# Editing a minibinder against a NYN domain-containing protein

An exposed strand edge poses an awkward chemical problem: its backbone offers hydrogen bonds to almost any partner strand, so recognition must also draw on the surrounding side chains. On this NYN domain-containing protein from an Acidimicrobiales bacterium, those surroundings mix arginine-bearing helices, scattered carboxylates and a proline-rich tail.

Target sequence: MVTRRLVDPDVPPGRALHLIDLENLLDGRHEQADVSDVRWAVGRFCRGADWRRDDLVVVAANPALLGRVAYDLPAGWQKVAARGADGADRALLERAAPDLVRHRFHRLVVGSGDGAFADLARALRRAGGEVWVVATGGHVSRRLARCASTLVLLDEPAVTNGTAPLAPPPLRPCRRPAARPVTVPAYVST

Starting minibinder, 66 residues: MRIVANRPVDAATAEALEREMARARERIRVRLADAPSVVRGADLGDDDSIYVLYERDGEPRLLRLR

Co-folded model of the target and the binder:
């Protein structure tokens, strides 16, 4: 039997490709998020994903969000504007050709729960690479999860033998008196 | 997948689950980004669930994603 080497030995050890859907990282609350919220969410992602400075990062978001925060994202991250429900997925996948990813990276990090990434994830796993899926909001396509070597849950798990949260939690943990916070949408007067 | 269960388990049950998860043929690692929570094991169950044994504030808990 002929063993084919699918991982290029010229790729530095531990180098990863991160594909980040910024709107997914903000759990769909991007209209409410300010720069501090984005910095916090990105910091949480980087810790959860074991991001290193040598890694390659592509981050996608709608143009309005990028216009607000692009310069506050880490320098050296590739920023891609994308529109629509599936636009971020397509923009990220266009920059992650399966053959190129297999030969250049030992680890793929998907900052999305979307099943659109499953075929790329499977290709890298079959080549002996690692696939990390970094999820927000607890939603991960079953199809994608089956391709992961590691699943990172960024949110604290909800307690199911008690009452479900009545309102979405803040993007950042906060300390408050016993009274529940009153959440005001970013454009209440609109 | 979504969280369908998250409940405490006693210490003896947690130790038994951790040993069982360490023997799983099909492995998936699960990490929780919250630093106080420590993952002790995970298993991709036959029912298309992911089972995660973790500790929060010293209390063992079993998380099920489906």
């Amino acid at each position: 039997m002929v063993t084919r080497r699918l991982v290029d030995p010229d790729v530095p050890p531990g180098r990863a490709l991160h594909l980040i859907d910024l709107e997914n990282l903000l759990d769909g609350r991007h209209e409410q998020a300010d720069v501090s919220d984005v910095r916090w969410a990105v910091g949480r992602f980087c810790r959860g994903a074991d991001w290193r400075r040598d890694d390659l990062v592509v981050v996608a978001a709608n143009p309005a969000l990028l216009g607000r925060v692009a310069y506050d994202l880490p320098a050296g991250w590739q920023k891609v504007a994308a529109r629509g429900a599936d636009g971020a997925d397509r923009a990220l996948l266009e920059r992650a050709a399966p053959d190129l990813v297999r030969h250049r990276f030992h680890r793929l990090v998907v900052g999305s729960g979307d099943g659109a990434f499953a075929d790329l994830a499977r290709a890298l796993r079959r080549a002996g690479g690692e696939v990390w899926v970094v999820a927000t909001g607890g939603h991960v396509s079953r199809r994608l999860a089956r391709c992961a070597s590691t699943l990172v849950l960024l949110d604290e798990p909800a307690v199911t033998n008690g009452t479900a949260p009545l309102a979405p939690p803040p993007l950042r943990p906060c300390r408050r008196p016993a009274a529940r916070p009153v959440t005001v949408p970013a454009y209440v007067s609109t | 997948m979504r969280i369908v269960a998250n409940r405490p388990v006693d210490a003896a049950t947690a130790e038994a689950l951790e040993r069982e998860m360490a023997r799983a043929r099909e492995r998936i690692r699960v990490r929780l980004a919250d630093a106080p929570s420590v993952v002790r094991g995970a298993d991709l169950g036959d029912d298309d669930s992911i089972y995660v044994l973790y500790e929060r504030d010293g209390e063992p808990r079993l998380l099920r994603l489906r």

All structures and outcomes here are computed, and none has been confirmed by experiment.

In the starting model, the binder's second strand, around R29 to L32, pairs with target S149 to L153. Binder M1 and D48 sit against the target helix carrying R142 and R146, while binder I3, N6 and L63 meet the start of the tail. Each step edits the incumbent, the best design so far.

## Step 1: R31→E

Swapped into the starting design, R31→E severely impairs predicted binding. Binder R31, on the pairing strand, lies against target W132, T150 and V152, forms a salt bridge with D50 and hydrogen bonds to the G48 backbone. The variant has no reliable placement, so the cause is an inference: glutamate would give up those polar contacts and face D50 with a like charge. R31 stays.

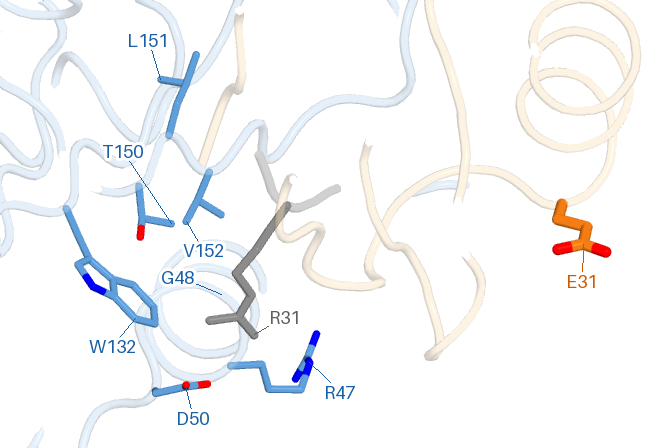
R31→E overlaid on the earlier pose near target G48, D50 and W132, with the old side chain gray, the new one orange and target residues blue. Dashes in these pictures mark polar contacts in a single prediction; the text goes by what most predictions agree on, which may be fewer bonds.

## Step 2: A33→L

The predicted outcome of A33→L is better engagement of the target. Binder A33, in the loop just past the pairing strand, makes a backbone hydrogen bond with target L153 and touches L154. Leucine keeps both and also reaches target R44 and R47. Arginine has a hydrocarbon stem beneath its charged tip, and covering those stems plausibly supplies the gain. The edit is carried forward.

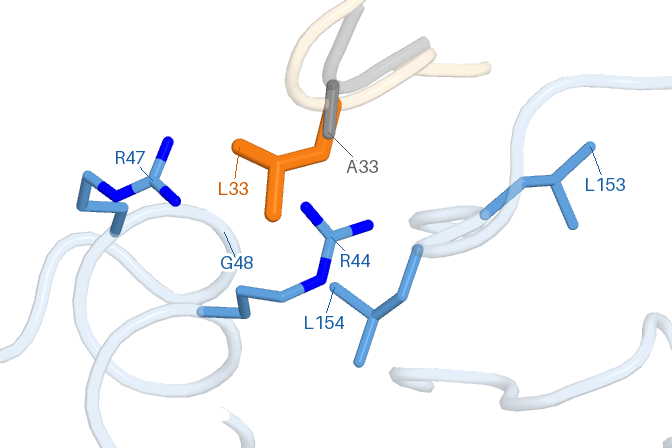
A33→L beside target R44, R47 and L154, with the old binder overlaid on the new pose.

## Step 3: L33→G

With L33→G, the binder's modelled hold on the target loosens drastically, and no trustworthy complex emerges. Glycine has no side chain to rest on target R44, R47 or L154. Since alanine was workable here, the damage probably goes beyond losing leucine's reach, and may include a more flexible backbone where it bonds to target L153. The incumbent keeps L33.

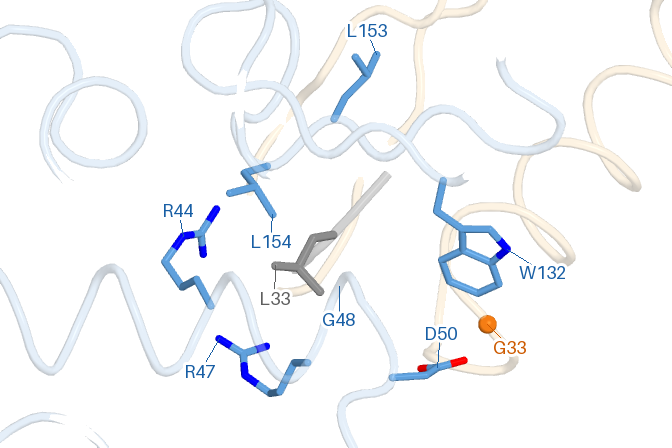
L33→G overlaid on the earlier pose, with target R44, R47, L153 and L154.

## Step 4: N6→D

Introducing N6→D lowers the binder's predicted affinity. N6, on its first strand, hydrogen bonds to the backbone of target A158 and, through its own backbone, to T160. Aspartate touches only target P157, the pose shifts, and binder M1 comes away from target R142. A likely cause is that an amide can donate a hydrogen bond to a backbone carbonyl, whereas a carboxylate cannot. N6 is retained.

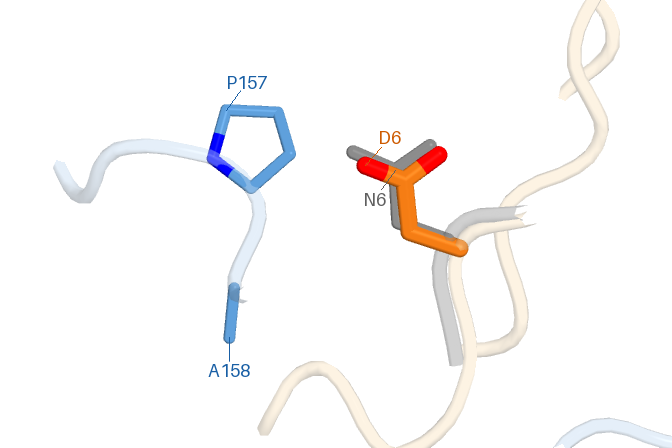
N6→D near target P157 and A158, with the old binder overlaid on the new pose.

## Step 5: V30→G

One would expect the V30→G variant to bind far more weakly than the incumbent. Binder V30 rests against target L153, and with glycine there the binder cannot be placed with any certainty. Valine's branched side chain favors strand geometry, so the edit may both remove a hydrophobic contact and unsettle the pairing strand. It is discarded.

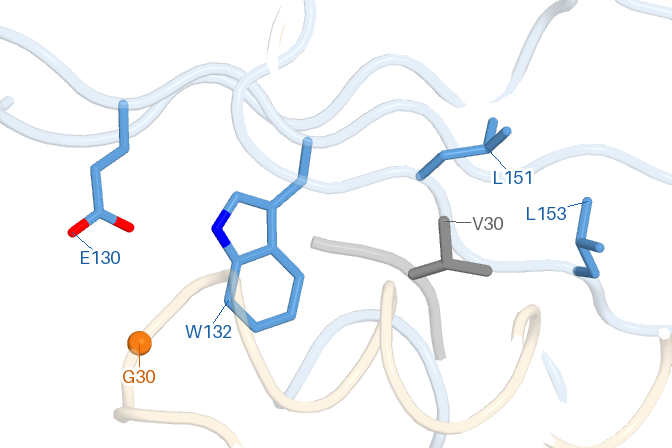
V30→G overlaid on the earlier pose, near target L151 and L153.

## Step 6: R31→M

On this prediction, R31→M makes binding weaker. Methionine preserves the backbone pairing with target L151 and L153 and lies against T150 and V152, but the links to G48 and D50 disappear. The binder shifts, with its A5 meeting target L166 and its R7 bonding to target A164, apparently without making up the loss. Together with the larger drop for glutamate, this suggests that the position needs arginine's charged tip as well as its length. R31 remains.

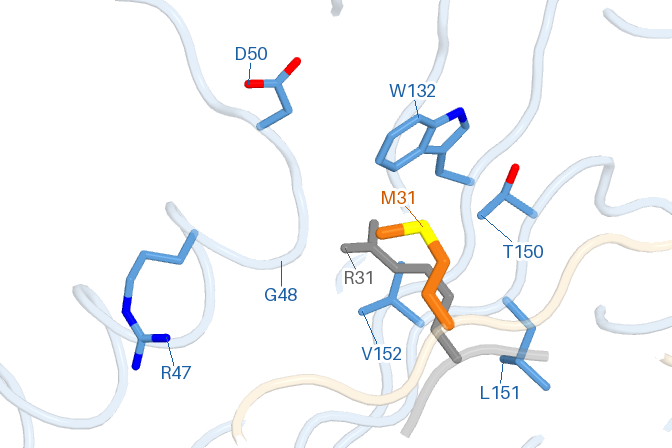
R31→M among target G48, D50, T150 and V152.

## Step 7: R66→A

Placed in the incumbent, R66→A boosts computed binding. R66, the binder's last residue, sits close to target R142, putting positive charges side by side. Alanine only grazes that arginine, so the benefit most likely comes from relieving repulsion. A66 joins L33 in the incumbent.

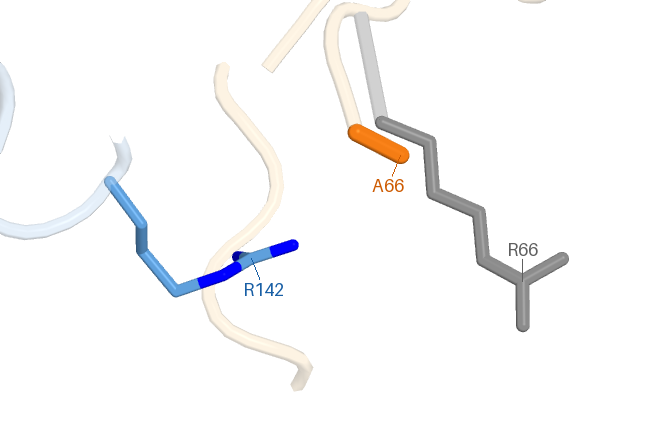
R66→A next to target R142.

## Step 8: R29→D

For R29→D, the predicted result is a loss of engagement. At this end of the pairing strand, aspartate keeps the backbone bonds to target S149 and L151 and a hydrogen bond to T150. The losses appear further along, where binder R31 lets go of target G48 and D50. Binder R25 also nears the like-charged target R175, while binder R7 gains contact with target A164. The cost may therefore be indirect, and the edit is dropped.

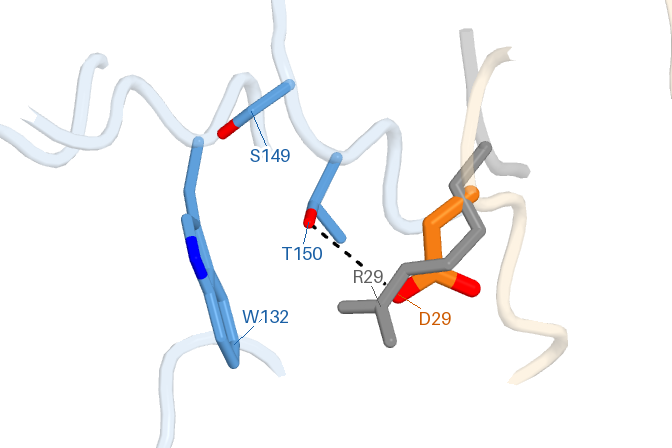
R29→D with target W132, S149 and T150.

## Step 9: L44→F

With L44→F, the modelled grip on the target tightens. Binder L44, on the third strand, has no persistent target contact. Phenylalanine lies against target R146 and R172, and its backbone pairs with that of R172. Binder R27 also settles against R172 and bonds to its backbone, despite their like charges. Aromatic rings are good partners for arginine, and this one may help secure the tail against the binder. F44 is carried forward.

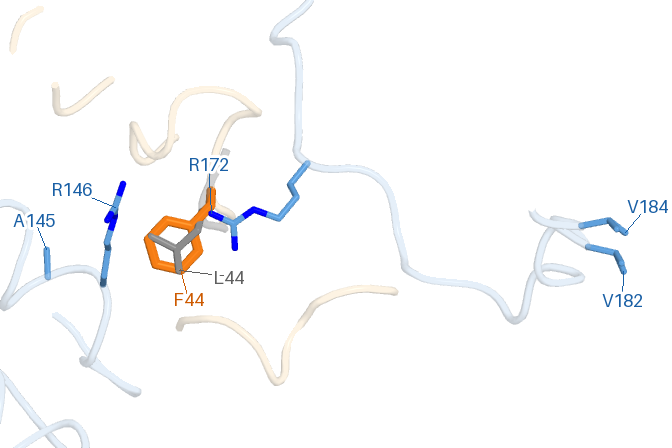
L44→F with target A145, R146 and R172.

## Step 10: E26→K

Introducing E26→K leaves predicted affinity about the same. Binder E26, in a loop, only brushes target R125, and lysine finds no lasting partner, which fits a peripheral position. Binder R27 and D34 lose hydrogen bonds to the target backbone at no evident cost. The incumbent stands.

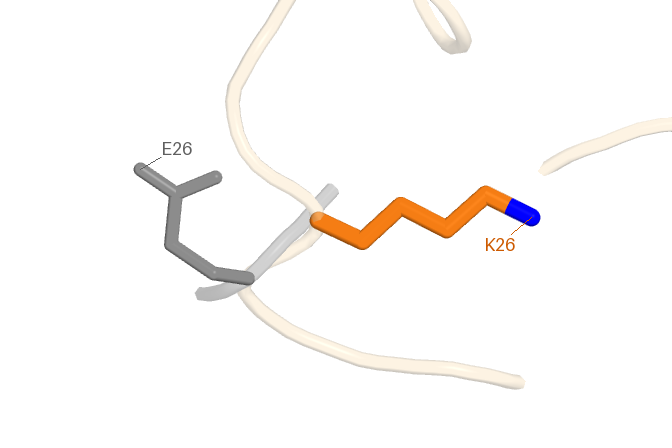
E26→K, with no target residue near enough to draw.

## Step 11: D46→M

The D46→M variant is expected to bind about as tightly as the incumbent. Binder D46, a loop residue, touches target P170 and shares a backbone hydrogen bond with it. Methionine keeps these and spreads along target L171, R172 and P173. Elsewhere, binder N6 gains contact with target A158, and binder D34 loses its bond to target E156. The broader contact brings no clear benefit, so D46 stays.

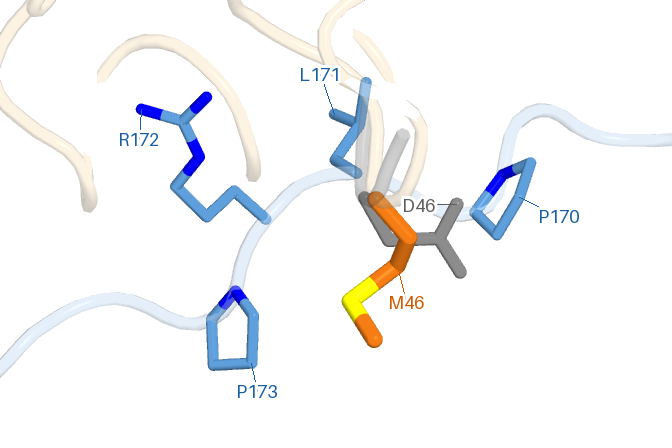
D46→M alongside target P170, L171, R172 and P173.

## Step 12: D46→E

By this prediction, D46→E makes little difference to binding. Glutamate preserves the charge and the contacts with target P170, and binder N6 again closes on target A158. With aspartate, methionine and glutamate faring alike, this position seems to work mainly through its backbone. The edit is not kept.

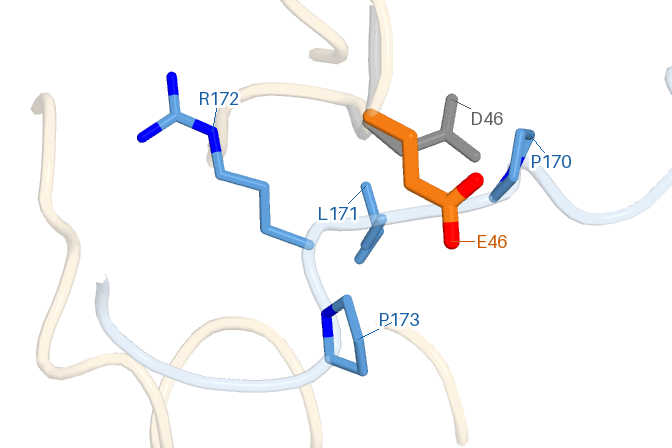
D46→E beside target P170 to P173.

## Step 13: D34→R

Swapped into the incumbent, D34→R does not appreciably alter predicted binding. Binder D34, in the loop after the pairing strand, forms a salt bridge with target R44 and bonds to the E156 backbone, but also sits near the negative charge of E156. Arginine merely rests against E156, and binder R7 loses its bond to target A164. Lost attraction and relieved repulsion may roughly cancel. D34 remains.

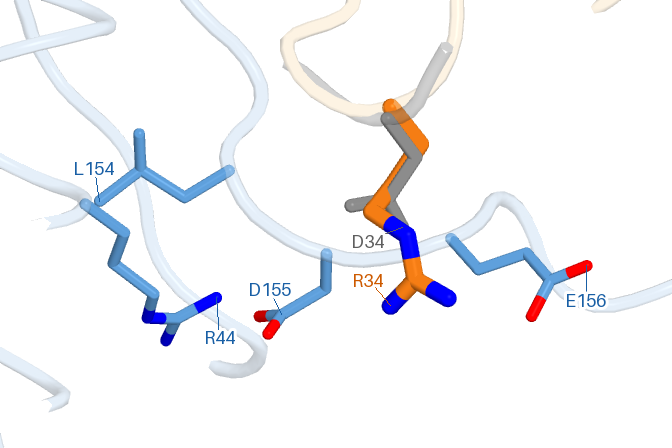
D34→R near target R44, D155 and E156.

## Step 14: V39→R

The computed outcome of V39→R is a large loss of engagement. Binder V39, on the third strand, makes no consistent contact with the target, yet the variant yields no dependable complex. The contacts do not explain this. One possibility is that a long, charged side chain disrupts the binder's own fold. V39 is retained.

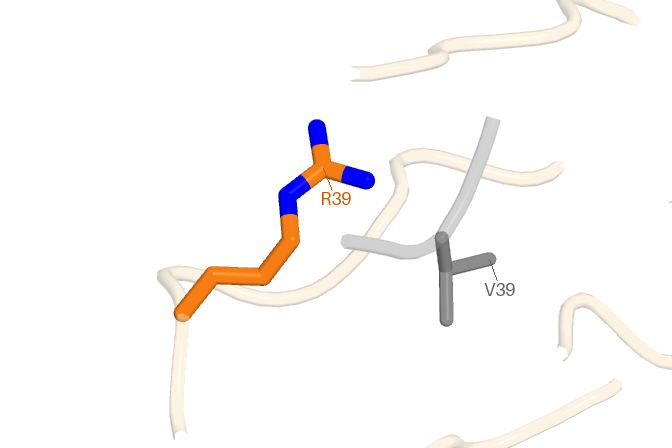
V39→R overlaid on the earlier pose, with no target residue close enough to show.

## Step 15: R29→V

With R29→V, the predicted hold is essentially unchanged. In this incumbent, binder R29 has a salt bridge with target E130 and a hydrogen bond to T150. Valine gives up both, but leans on T150 and keeps the backbone pairing with S149 and L151. Binder D34 also loses its bond to target E156. Positive charge thus seems dispensable here, and the earlier loss with aspartate may reflect its negative charge or poor fit to strand geometry. The incumbent keeps R29.

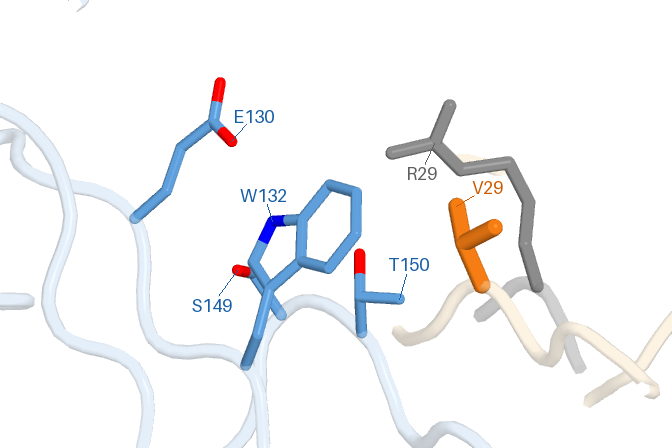
R29→V with target E130, S149 and T150.

## The final design

The best design is A33→L + R66→A + L44→F. Its predicted binding is far better than that of the start, and its interface is modelled with confidence.

Final sequence: MRIVANRPVDAATAEALEREMARARERIRVRLLDAPSVVRGADFGDDDSIYVLYERDGEPRLLRLA

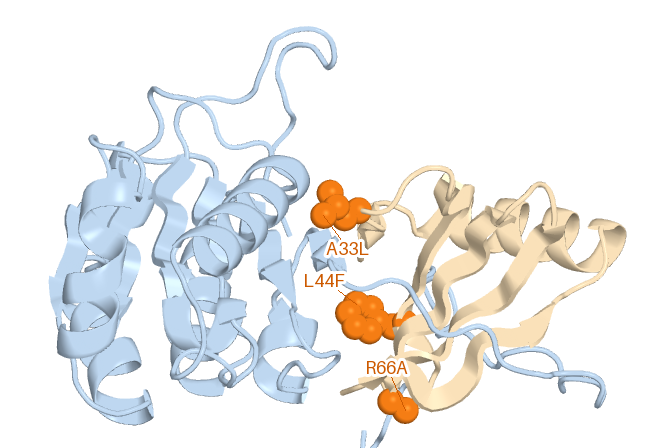
The whole final complex, with the target pale blue, the binder pale orange and the side chains of binder L33, F44 and A66 as orange spheres.

## What this target wants from a binder

The predictions favor a strand paired with target S149 to L153, with valine at binder position 30 against target L153 and arginine at 31 reaching target G48 and D50. Around that strand, they favor an aliphatic side chain at binder 33 over target R44 and R47, an aromatic ring at binder 44 against target R146 and R172, and a hydrogen-bond donor at binder 6 for the target A158 backbone. A small neutral residue suits binder 66 better than an arginine facing target R142.

Binder positions 26, 34 and 46 tolerate the replacements tried without gaining from them, and 29 accepts valine. The predictions argue against glycine at binder 30 or 33, an acidic residue at 6, 29 or 31, and methionine at 31. They also disfavor arginine at binder 39, even though the valine there makes no steady contact with the target.